The target was a zinc finger ZPR1-type domain-containing protein from Archaea, and the binder was a 116-residue nanobody (VHH).

Target sequence: MKERCPICGAESELEFLPYEIPHFGEALFFTAVCPLCGFRSADLMLLAGEGESGERSGRGRRCEFEISSVRDLNARVVRSSFGRIEIPELGVSVEPRRGEAFISTVEGVLKRVEKVVKMLSRNARNEEKKRAEAVLKRLEKIKSGEGEEKVTLIIDDPTGNSAIIGVS

Starting nanobody: QLQLVESGGGLVQAGGSMRLSCAASGTSTFPAMGWHRQAPGKQRELVAKIDLGIPSYDDSVKGRFTISRDNTKNTVYLQMNSLKVEDTAVYYCAASLDFFGEFDYWGQGTQVTVSS

Modelled complex:
């Protein structure tokens, strides 16, 4: 199957990788590398699956997961390229981007959020810079398990191809 | 802060064996871990990785190198047998919080020198 590179318009071949998500179900991961510019893209589709019943797992247009301990950092996250990432308590969000689907952990998602906040902080002044630095400090404490702050990770995905799979 | 620390490098004669270890600090489990190497004047190249618990190897080391992982210690190993002079390089441990992703965490490297 062929698709056009979003950077330079060259044709790329899609590669398909089926993946069985532990405790959830099957996904199909699509990757392409542009032969001209080297742009790498990925997307995914959930083929069949139900999260573990009664626990902190889910699939749908809106996935919510409370991060309350370091154990939660190991929960799996499947995010299609249409999934918006939000952490309301921190006032941050990451917009969806074509070709940036991933399968990761909650910690990996926090690292992505941290990267965005760091980038914004470089160009921020005064109060915006203070807020960004405070968010980064809170993220560090959440990742290390210091403190008691609980936050909610949300993935809002209109395609329904995102999920958060809890560990307990 | 997450750190990857390699150990086990050094000097070995051709035909010999060596085992590299890499320990990750912190409480997180990395979905993927692996080994890269960089010979003098060459680009860094993937040697072996474990992703989804499945090992894979560069063709130049298949049958001679074995990657393994200790699930309880957040540690990855590279057993290198039948070493050749061409295997001389700095070996870097790498890890990712992503499946099928690029490696984002890198160790400082450990020198492996294979003498004839």
């Amino acid at each position: 199957m062929k698709e056009r590179c979003p950077i330079c318009g060259a044709e790329s071949e899609l590669e398909f990788l089926p993946y069985e998500i532990p405790h959830f179900g099957e996904a199909l991961f699509f990757t392409a590398v542009c032969p001209l510019c080297g742009f790498r893209s990925a997307d995914l589709m959930l083929l069949a699956g139900e999260g573990e019943s009664g626990e902190r797992s889910g699939r749908g247009r809106r996935c919510e997961f409370e991060i309350s301990s370091v154990r939660d950092l190991n929960a799996r996250v499947v995010r299609s390229s249409f999934g918006r990432i939000e952490i309301p308590e921190l006032g941050v969000s990451v917009e969806p981007r074509r070709g940036e689907a991933f399968i990761s952990t909650v910690e990996g998602v926090l690292k992505r959020v941290e990267k965005v906040v760091k980038m914004l902080s470089r160009n921020a002044r005064n109060e915006e810079k203070k807020r960004a630095e405070a968010v980064l400090k809170r993220l560090e404490k959440i990742k290390s398990g210091e403190g008691e702050e609980k936050v909610t990770l949300i993935i809002d995905d209109p395609t329904g191809n995102s999920a958060i799979i809890g560990v307990s | 802060q997450l750190q990857l620390v390699e150990s086990g490098g050094g000097l070995v004669q051709a035909g010999g064996s060596m085992r590299l270890s890499c320990a990750a600090s912190g409480t997180s489990t990395f979905p993927a871990m692996g080994w890269h190497r960089q010979a003098p004047g060459k680009q860094r190249e993937l040697v072996a990785k474990i992703d989804l618990g499945i090992p894979s190897y560069d063709d130049s080391v298949k049958g001679r190198f074995t990657i393994s992982r200790d699930n309880t210690k957040n540690t990855v190993y590279l057993q290198m047998n039948s070493l050749k002079v061409e295997d001389t390089a700095v070996y870097y441990c790498a890890a990712s919080l992503d499946f099928f992703g690029e490696f984002d965490y890198w160790g400082q490297g450990t020198q492996v020198t294979v003498s004839s």

The site spanned strands and helices. The target's strands supplied hydrophobic Leu17, Tyr19, Phe29 and Ile103, along with Arg76, Ser104 and Thr105. Its helices added a mostly polar set: Asn74, Glu107, Gly108, Lys111 and Arg112.

Numbering is sequential along each chain rather than following an antibody scheme, and all mutations were in the binder. Nobody measured binding here; every structure and outcome came from computational prediction.

## Variant 1

Ser28→Gln + Leu52→Val + Leu97→Gln ranked worse than the starting design. Originally, Ser28 in CDR1 hydrogen-bonded to target Glu107, and Leu52 in CDR2 rested against target Tyr19. Leu97 in CDR3 lay over target Glu107 and Gly108, with a backbone hydrogen bond to Ser104. The variant could not be placed reliably, and no single mutation could be blamed.

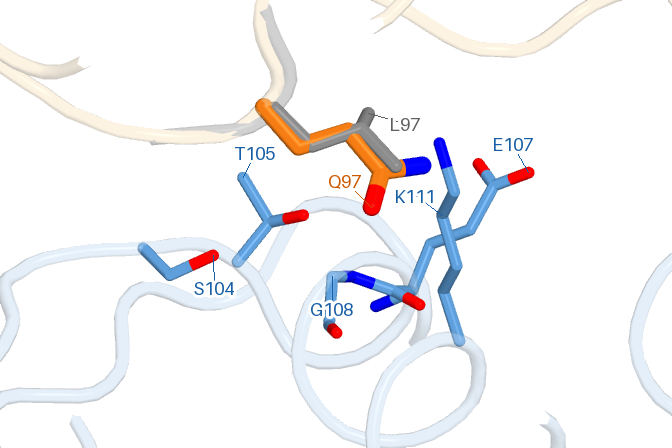
Leu97→Gln overlaid on the earlier pose near target Ser104, Glu107 and Gly108, with the old side chain gray, the new one orange and target residues blue. In every panel, a dashed line is a polar contact in that particular model; only those that persist from model to model count as bonds in the text.

## Variant 2

Ser28→Leu + Leu97→Gln came out behind the start in the prediction. Its pose was uncertain, but either mutation could have hurt: leucine cannot supply serine's side-chain hydrogen bond to target Glu107, and glutamine puts a polar amide where Leu97 had offered nonpolar packing.

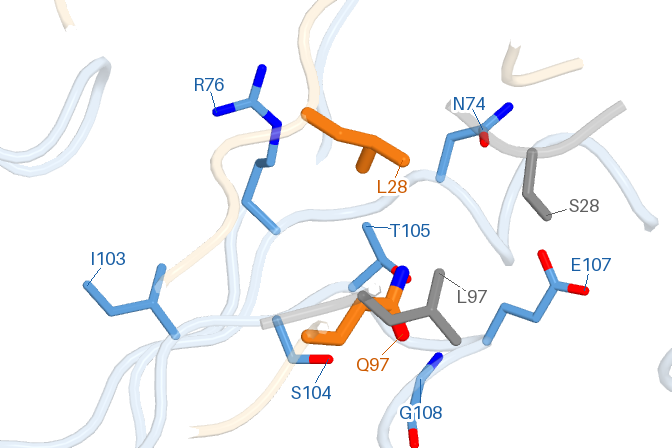
Leu97→Gln and Ser28→Leu, with target Asn74, Glu107 and Gly108.

## Variant 3

With Leu52→Ile + Asp98→Glu, computed binding went down relative to the start. Binder Asp98 had formed a hydrogen bond to target Ser104 and a salt bridge to Arg112. Both mutations preserved chemical character, changing only branching or length, and without a dependable pose the contacts did not explain the loss.

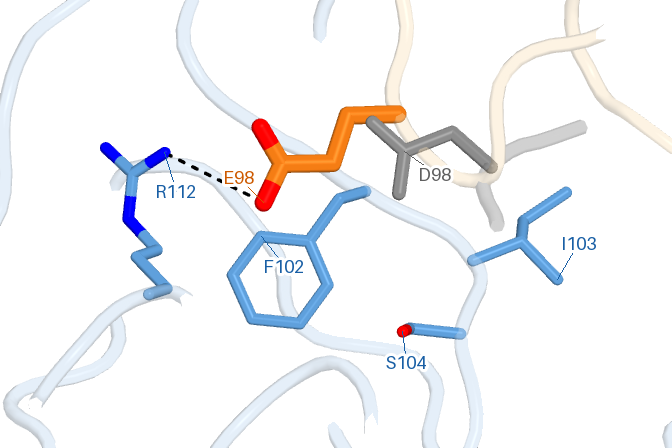
Asp98→Glu, with target Ser104 and Arg112.

## Variant 4

Asp104→Tyr, on its own, ranked worse than the start. Binder Asp104 had only grazed target Lys111, and the tyrosine's contacts could not be established. Losing a negative charge near that lysine may have mattered, or the ring may have been hard to accommodate.

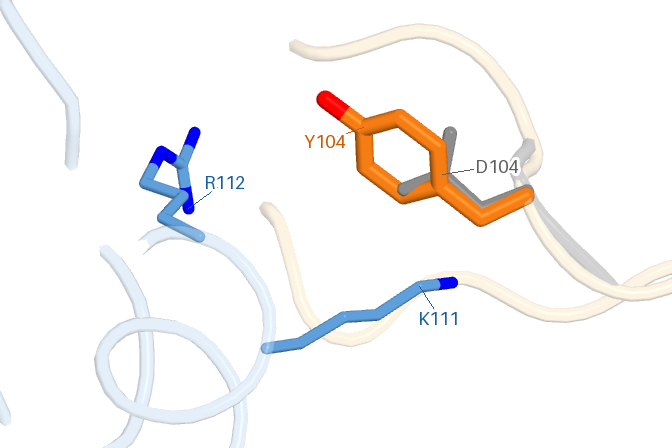
Asp104→Tyr on the earlier pose, beside target Lys111 and Arg112.

## Variant 5

Thr29→Gly + Leu52→Asn + Asp98→Leu fell far behind the start in the prediction. No trustworthy complex emerged. Leucine could not replace Asp98's salt bridge to target Arg112, and asparagine offered target Tyr19 a more polar neighbour. Glycine may also have loosened CDR1, where Thr29's backbone had hydrogen-bonded to target Asn74.

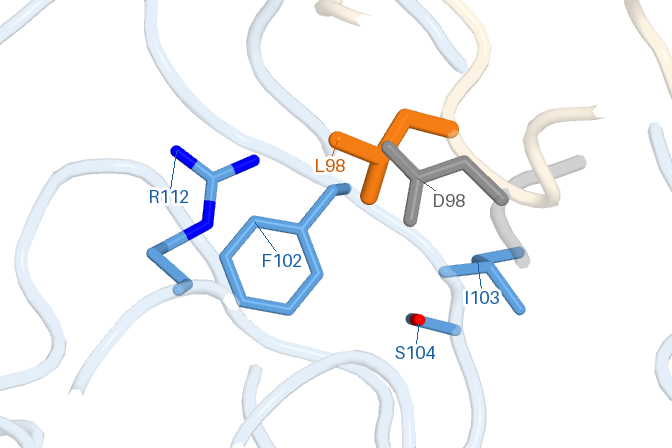
Asp98→Leu, with target Ile103, Ser104 and Arg112.

## Variant 6

For Phe100→Lys + Asp104→Trp, computed binding dropped far below that of the start. Binder Phe100 had nestled against target Tyr19 and Phe29. The new arrangement was unresolved, but a charged lysine plausibly suited that aromatic patch poorly, and the bulky tryptophan may have added to the cost.

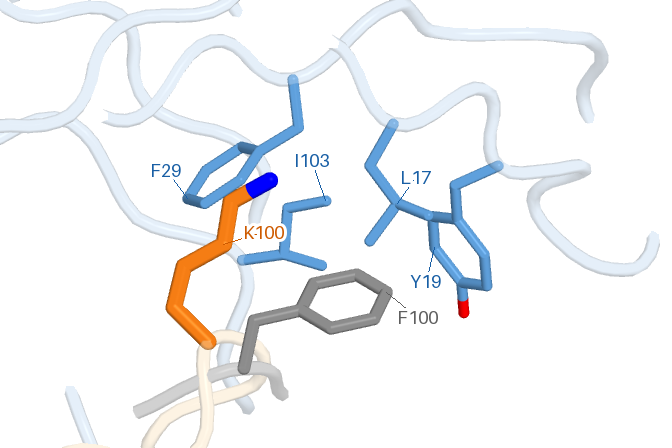
Phe100→Lys on the earlier pose, near target Leu17, Tyr19 and Phe29.

## Variant 7

Phe99→Gly ranked worse than the start. Binder Phe99 had touched target Tyr19 and Ile103 and shared a backbone-to-backbone hydrogen bond with Ile103. Glycine can make that bond in principle, but the model found no convincing placement. Lost packing or a floppier CDR3 could have been responsible.

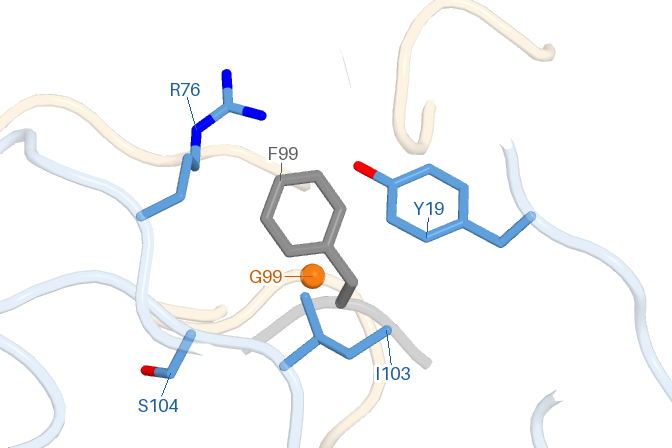
Phe99→Gly on the earlier pose, near target Tyr19 and Ile103.

## Variant 8

Thr29→Ser + Leu97→Tyr + Asp98→Gln came out behind the starting nanobody in the prediction. Glutamine removed the charge that had paired with target Arg112, while tyrosine brought a large ring to the position over target Gly108. With the pose in doubt, neither could be separated from the milder change in CDR1.

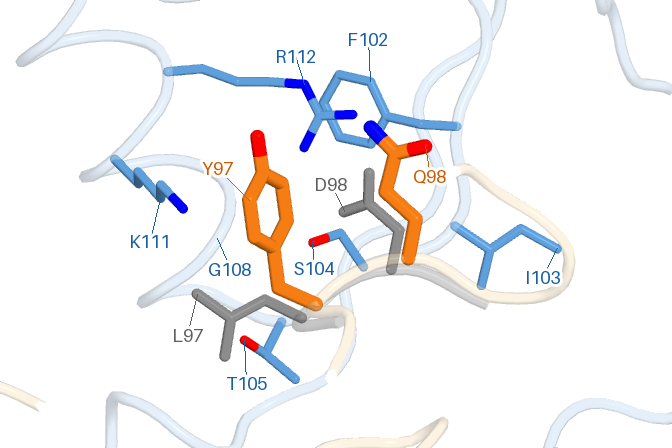
Leu97→Tyr and Asp98→Gln on the earlier pose, with target Ser104, Gly108 and Arg112.

## Variant 9

Phe99→Ala ranked far better than the start and became the best design so far. Alanine gave up the contact with target Tyr19 but kept both the backbone hydrogen bond and the packing with Ile103. Binder Pro31 now reached target Ser104, and binder Leu52 reached target Ile103.

Removing the ring probably let the neighbouring loops settle closer. Since glycine had ranked worse here, small size alone was not the explanation: alanine's methyl group likely preserved useful packing and restrained the backbone.

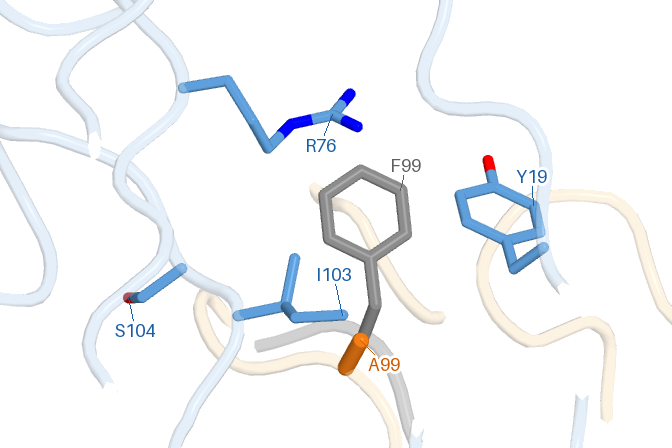
Phe99→Ala, with target Tyr19, Ile103 and Ser104.

## Variant 10

Leu52→Ile + Leu97→Gln + Asp98→Glu, added to the Ala99 design, sent computed binding sharply down. Gln97 touched target Thr105 but lacked leucine's backbone bond to Ser104 and its packing against Glu107 and Gly108. Glu98 kept the salt bridge to target Arg112 but no longer hydrogen-bonded to Ser104.

Ile52 stayed on target Tyr19 while trading Ile103 for Phe29, and binder Thr29 lost hold of target Asn74. Such widespread changes suggested that the whole nanobody had shifted.

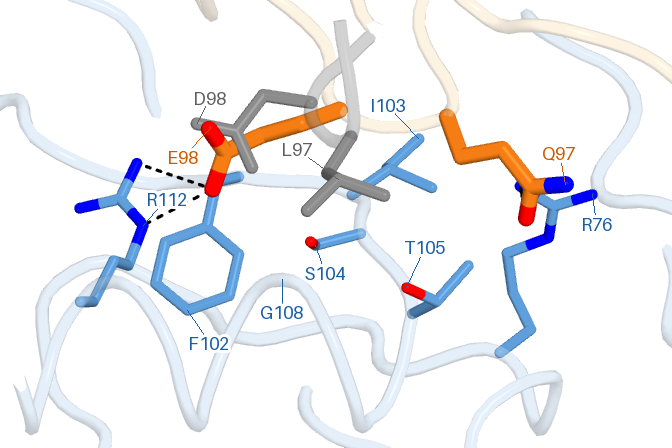
Leu97→Gln and Asp98→Glu, with target Ser104, Thr105 and Arg112.

## Variant 11

Leu97→Ile + Ala99→Val + Phe100→Glu ranked far worse than the Ala99 design. In that design, Phe100 lay against target Leu17 and Phe29, presumably a poor setting for a carboxylate. Isoleucine and valine both branch next to the backbone and might have crowded CDR3's hydrogen bonds, though the modelled complex was too uncertain to tell.

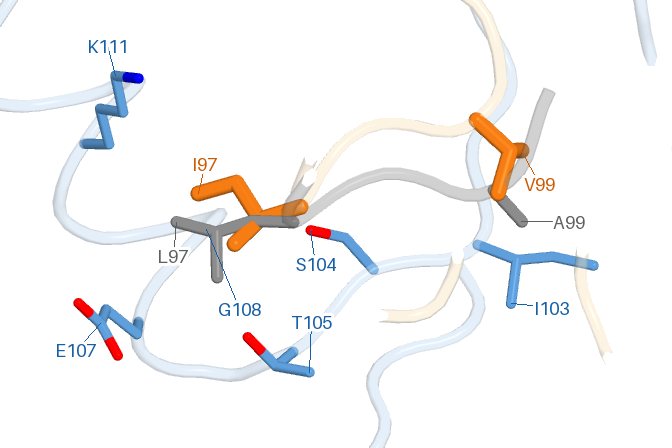
Leu97→Ile and Ala99→Val on the earlier pose, near target Ile103, Ser104 and Gly108.

## Variant 12

Leu52→Ser + Asp98→Met finished far behind the best design so far in the prediction. Its contacts could not be read reliably. Serine had little nonpolar surface to offer target Tyr19 and Ile103, and methionine had no charge for Arg112, so both packing and electrostatics may have suffered.

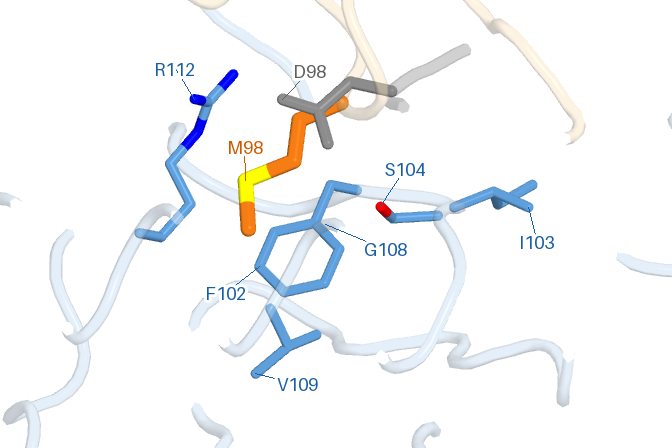
Asp98→Met, with target Ser104, Gly108 and Arg112.

## Variant 13

With Phe100→Asn + Asp104→Ser, computed binding went down steeply from the Ala99 design. There, binder Asp104 formed a salt bridge with target Lys111, which serine could not maintain. Asparagine also removed the ring that had covered target Leu17 and Phe29. Either loss could have contributed, and no clear pose emerged.

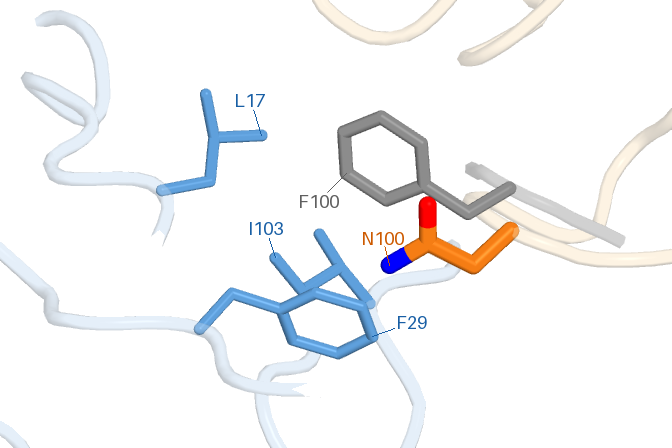
Phe100→Asn on the earlier pose, near target Leu17, Phe29 and Ile103.

## Variant 14

Ser28→Asn + Leu52→Asn + Asp98→Ile ranked much worse than the Ala99 design, which remained the best so far. The model could not settle on a binding mode. As in variants 5 and 12, hydrophobic position 52 became polar while acidic position 98 became hydrophobic, probably mismatching both with the target. The share due to Asn28 was unknown.

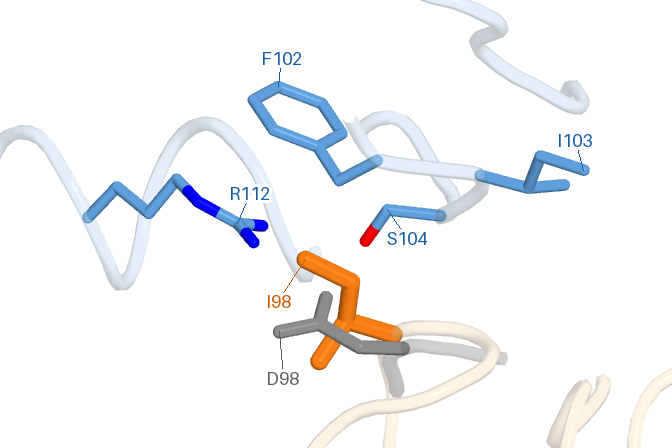
Asp98→Ile on the earlier pose, beside target Ser104 and Arg112.

## Variant 15

Leu52→Ile + Asp98→Glu came out ahead of the Ala99 design in the prediction, and both mutations were carried forward. Ile52 retained target Tyr19 and Ile103. Glu98 kept the hydrogen bond to target Ser104 and the salt bridge to Arg112, and its longer chain also packed against both.

CDR1 changed partners too. Binder Ser28 switched its hydrogen bond from target Glu107 to Asn74, while binder Thr27 and Thr29 lost their backbone bonds to Asn74. Target Arg76 gained a hydrogen bond from Thr29 and packing from Pro31.

The same pair had ranked worse alongside Phe99 in variant 3, so its effect depended on position 99. Variant 10 differed from this one only by Leu97→Gln, which singled out that glutamine as costly in this background.

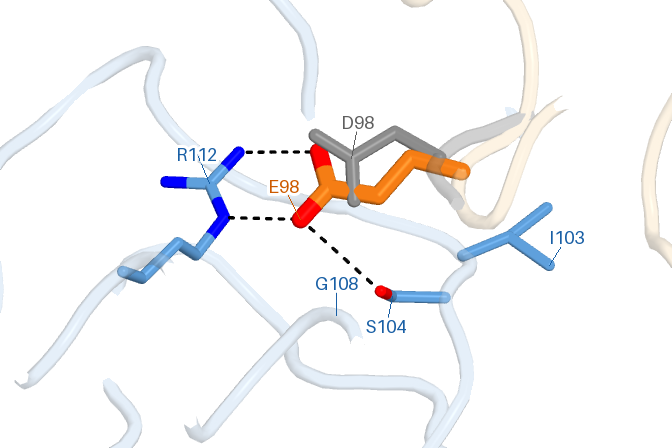
Asp98→Glu, with target Ser104, Gly108 and Arg112.

## Variant 16

Thr27→Asp + Glu98→Met + Asp104→Trp ranked far worse than variant 15. Binder Thr27 had made only glancing contact with target Asn74, whereas Glu98 and Asp104 had paired with target Arg112 and Lys111. Removing those salt bridges seemed the likelier cause, although there was no reliable structure to check.

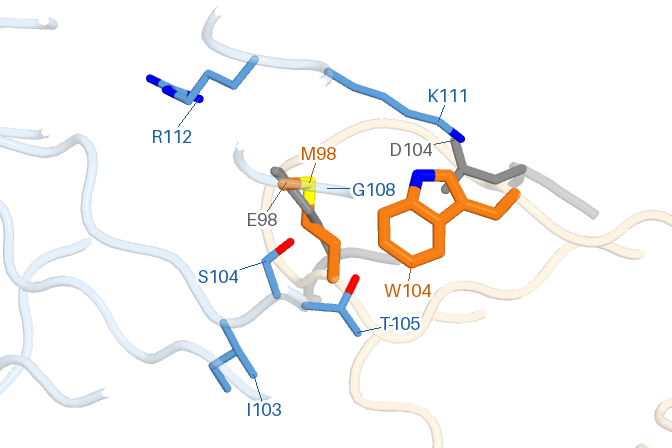
Glu98→Met and Asp104→Trp, with target Ser104, Lys111 and Arg112.

## Variant 17

With Thr29→Asp + Pro31→Leu + Glu98→Asp, computed binding went up relative to variant 15, and the mutations were kept. Asp29 formed a salt bridge with target Arg76 and hydrogen-bonded to Asn74 through both backbone and side chain. Leu31 kept proline's contacts with target Arg76, Ser104 and Thr105 and extended to Ile103. Asp98 lost glutamate's extra packing but retained its polar bonds.

Elsewhere, binder Ser28 returned from target Asn74 to Glu107, which framework Leu2 now touched as well. Binder Ile54 left target Leu17, and Leu97 lost a backbone bond to target Thr105. A better match of charge and shape in CDR1 plausibly outweighed these losses, but no mutation was tested alone.

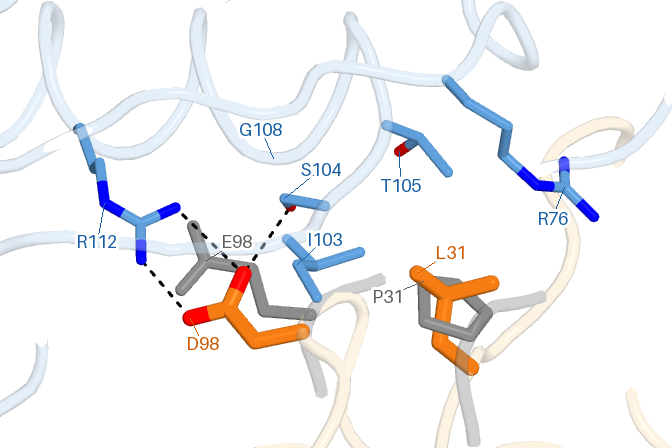
Pro31→Leu and Glu98→Asp, with target Arg76, Ile103, Ser104 and Arg112.

## What the predictions favored

Variant 17 was the best design overall and ranked far better than the start. It carried Thr29→Asp + Pro31→Leu + Leu52→Ile + Phe99→Ala, and its interface was predicted with confidence.

Final nanobody: QLQLVESGGGLVQAGGSMRLSCAASGTSDFLAMGWHRQAPGKQRELVAKIDIGIPSYDDSVKGRFTISRDNTKNTVYLQMNSLKVEDTAVYYCAASLDAFGEFDYWGQGTQVTVSS

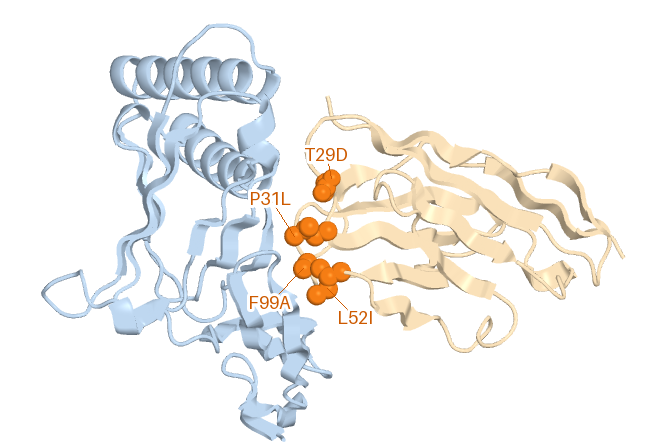
The final complex, with the target pale blue, the binder pale orange and side chains that differ from the start as orange spheres.

The predictions favored a CDR3 whose backbone hydrogen-bonded to target Ile103 and Ser104. The clearest preferences were alanine over phenylalanine or glycine at binder position 99, and leucine over glutamine at 97.

The remaining preferences rested mostly on combined mutations. Hydrophobic side chains suited the target's strands: binder Phe100 against Leu17 and Phe29, isoleucine or leucine at 52 against Tyr19, and Leu31 against Ile103. Acids suited its basic residues: binder Asp29 for Arg76, aspartate or glutamate at 98 for Arg112, and Asp104 for Lys111. Binder Ser28 supplied a small hydrogen-bonding partner for target Glu107.

The changes to avoid, as far as these predictions went, were polar residues at binder position 52, polar or charged ones at 100, and loss of the negative charge at 98 or 104.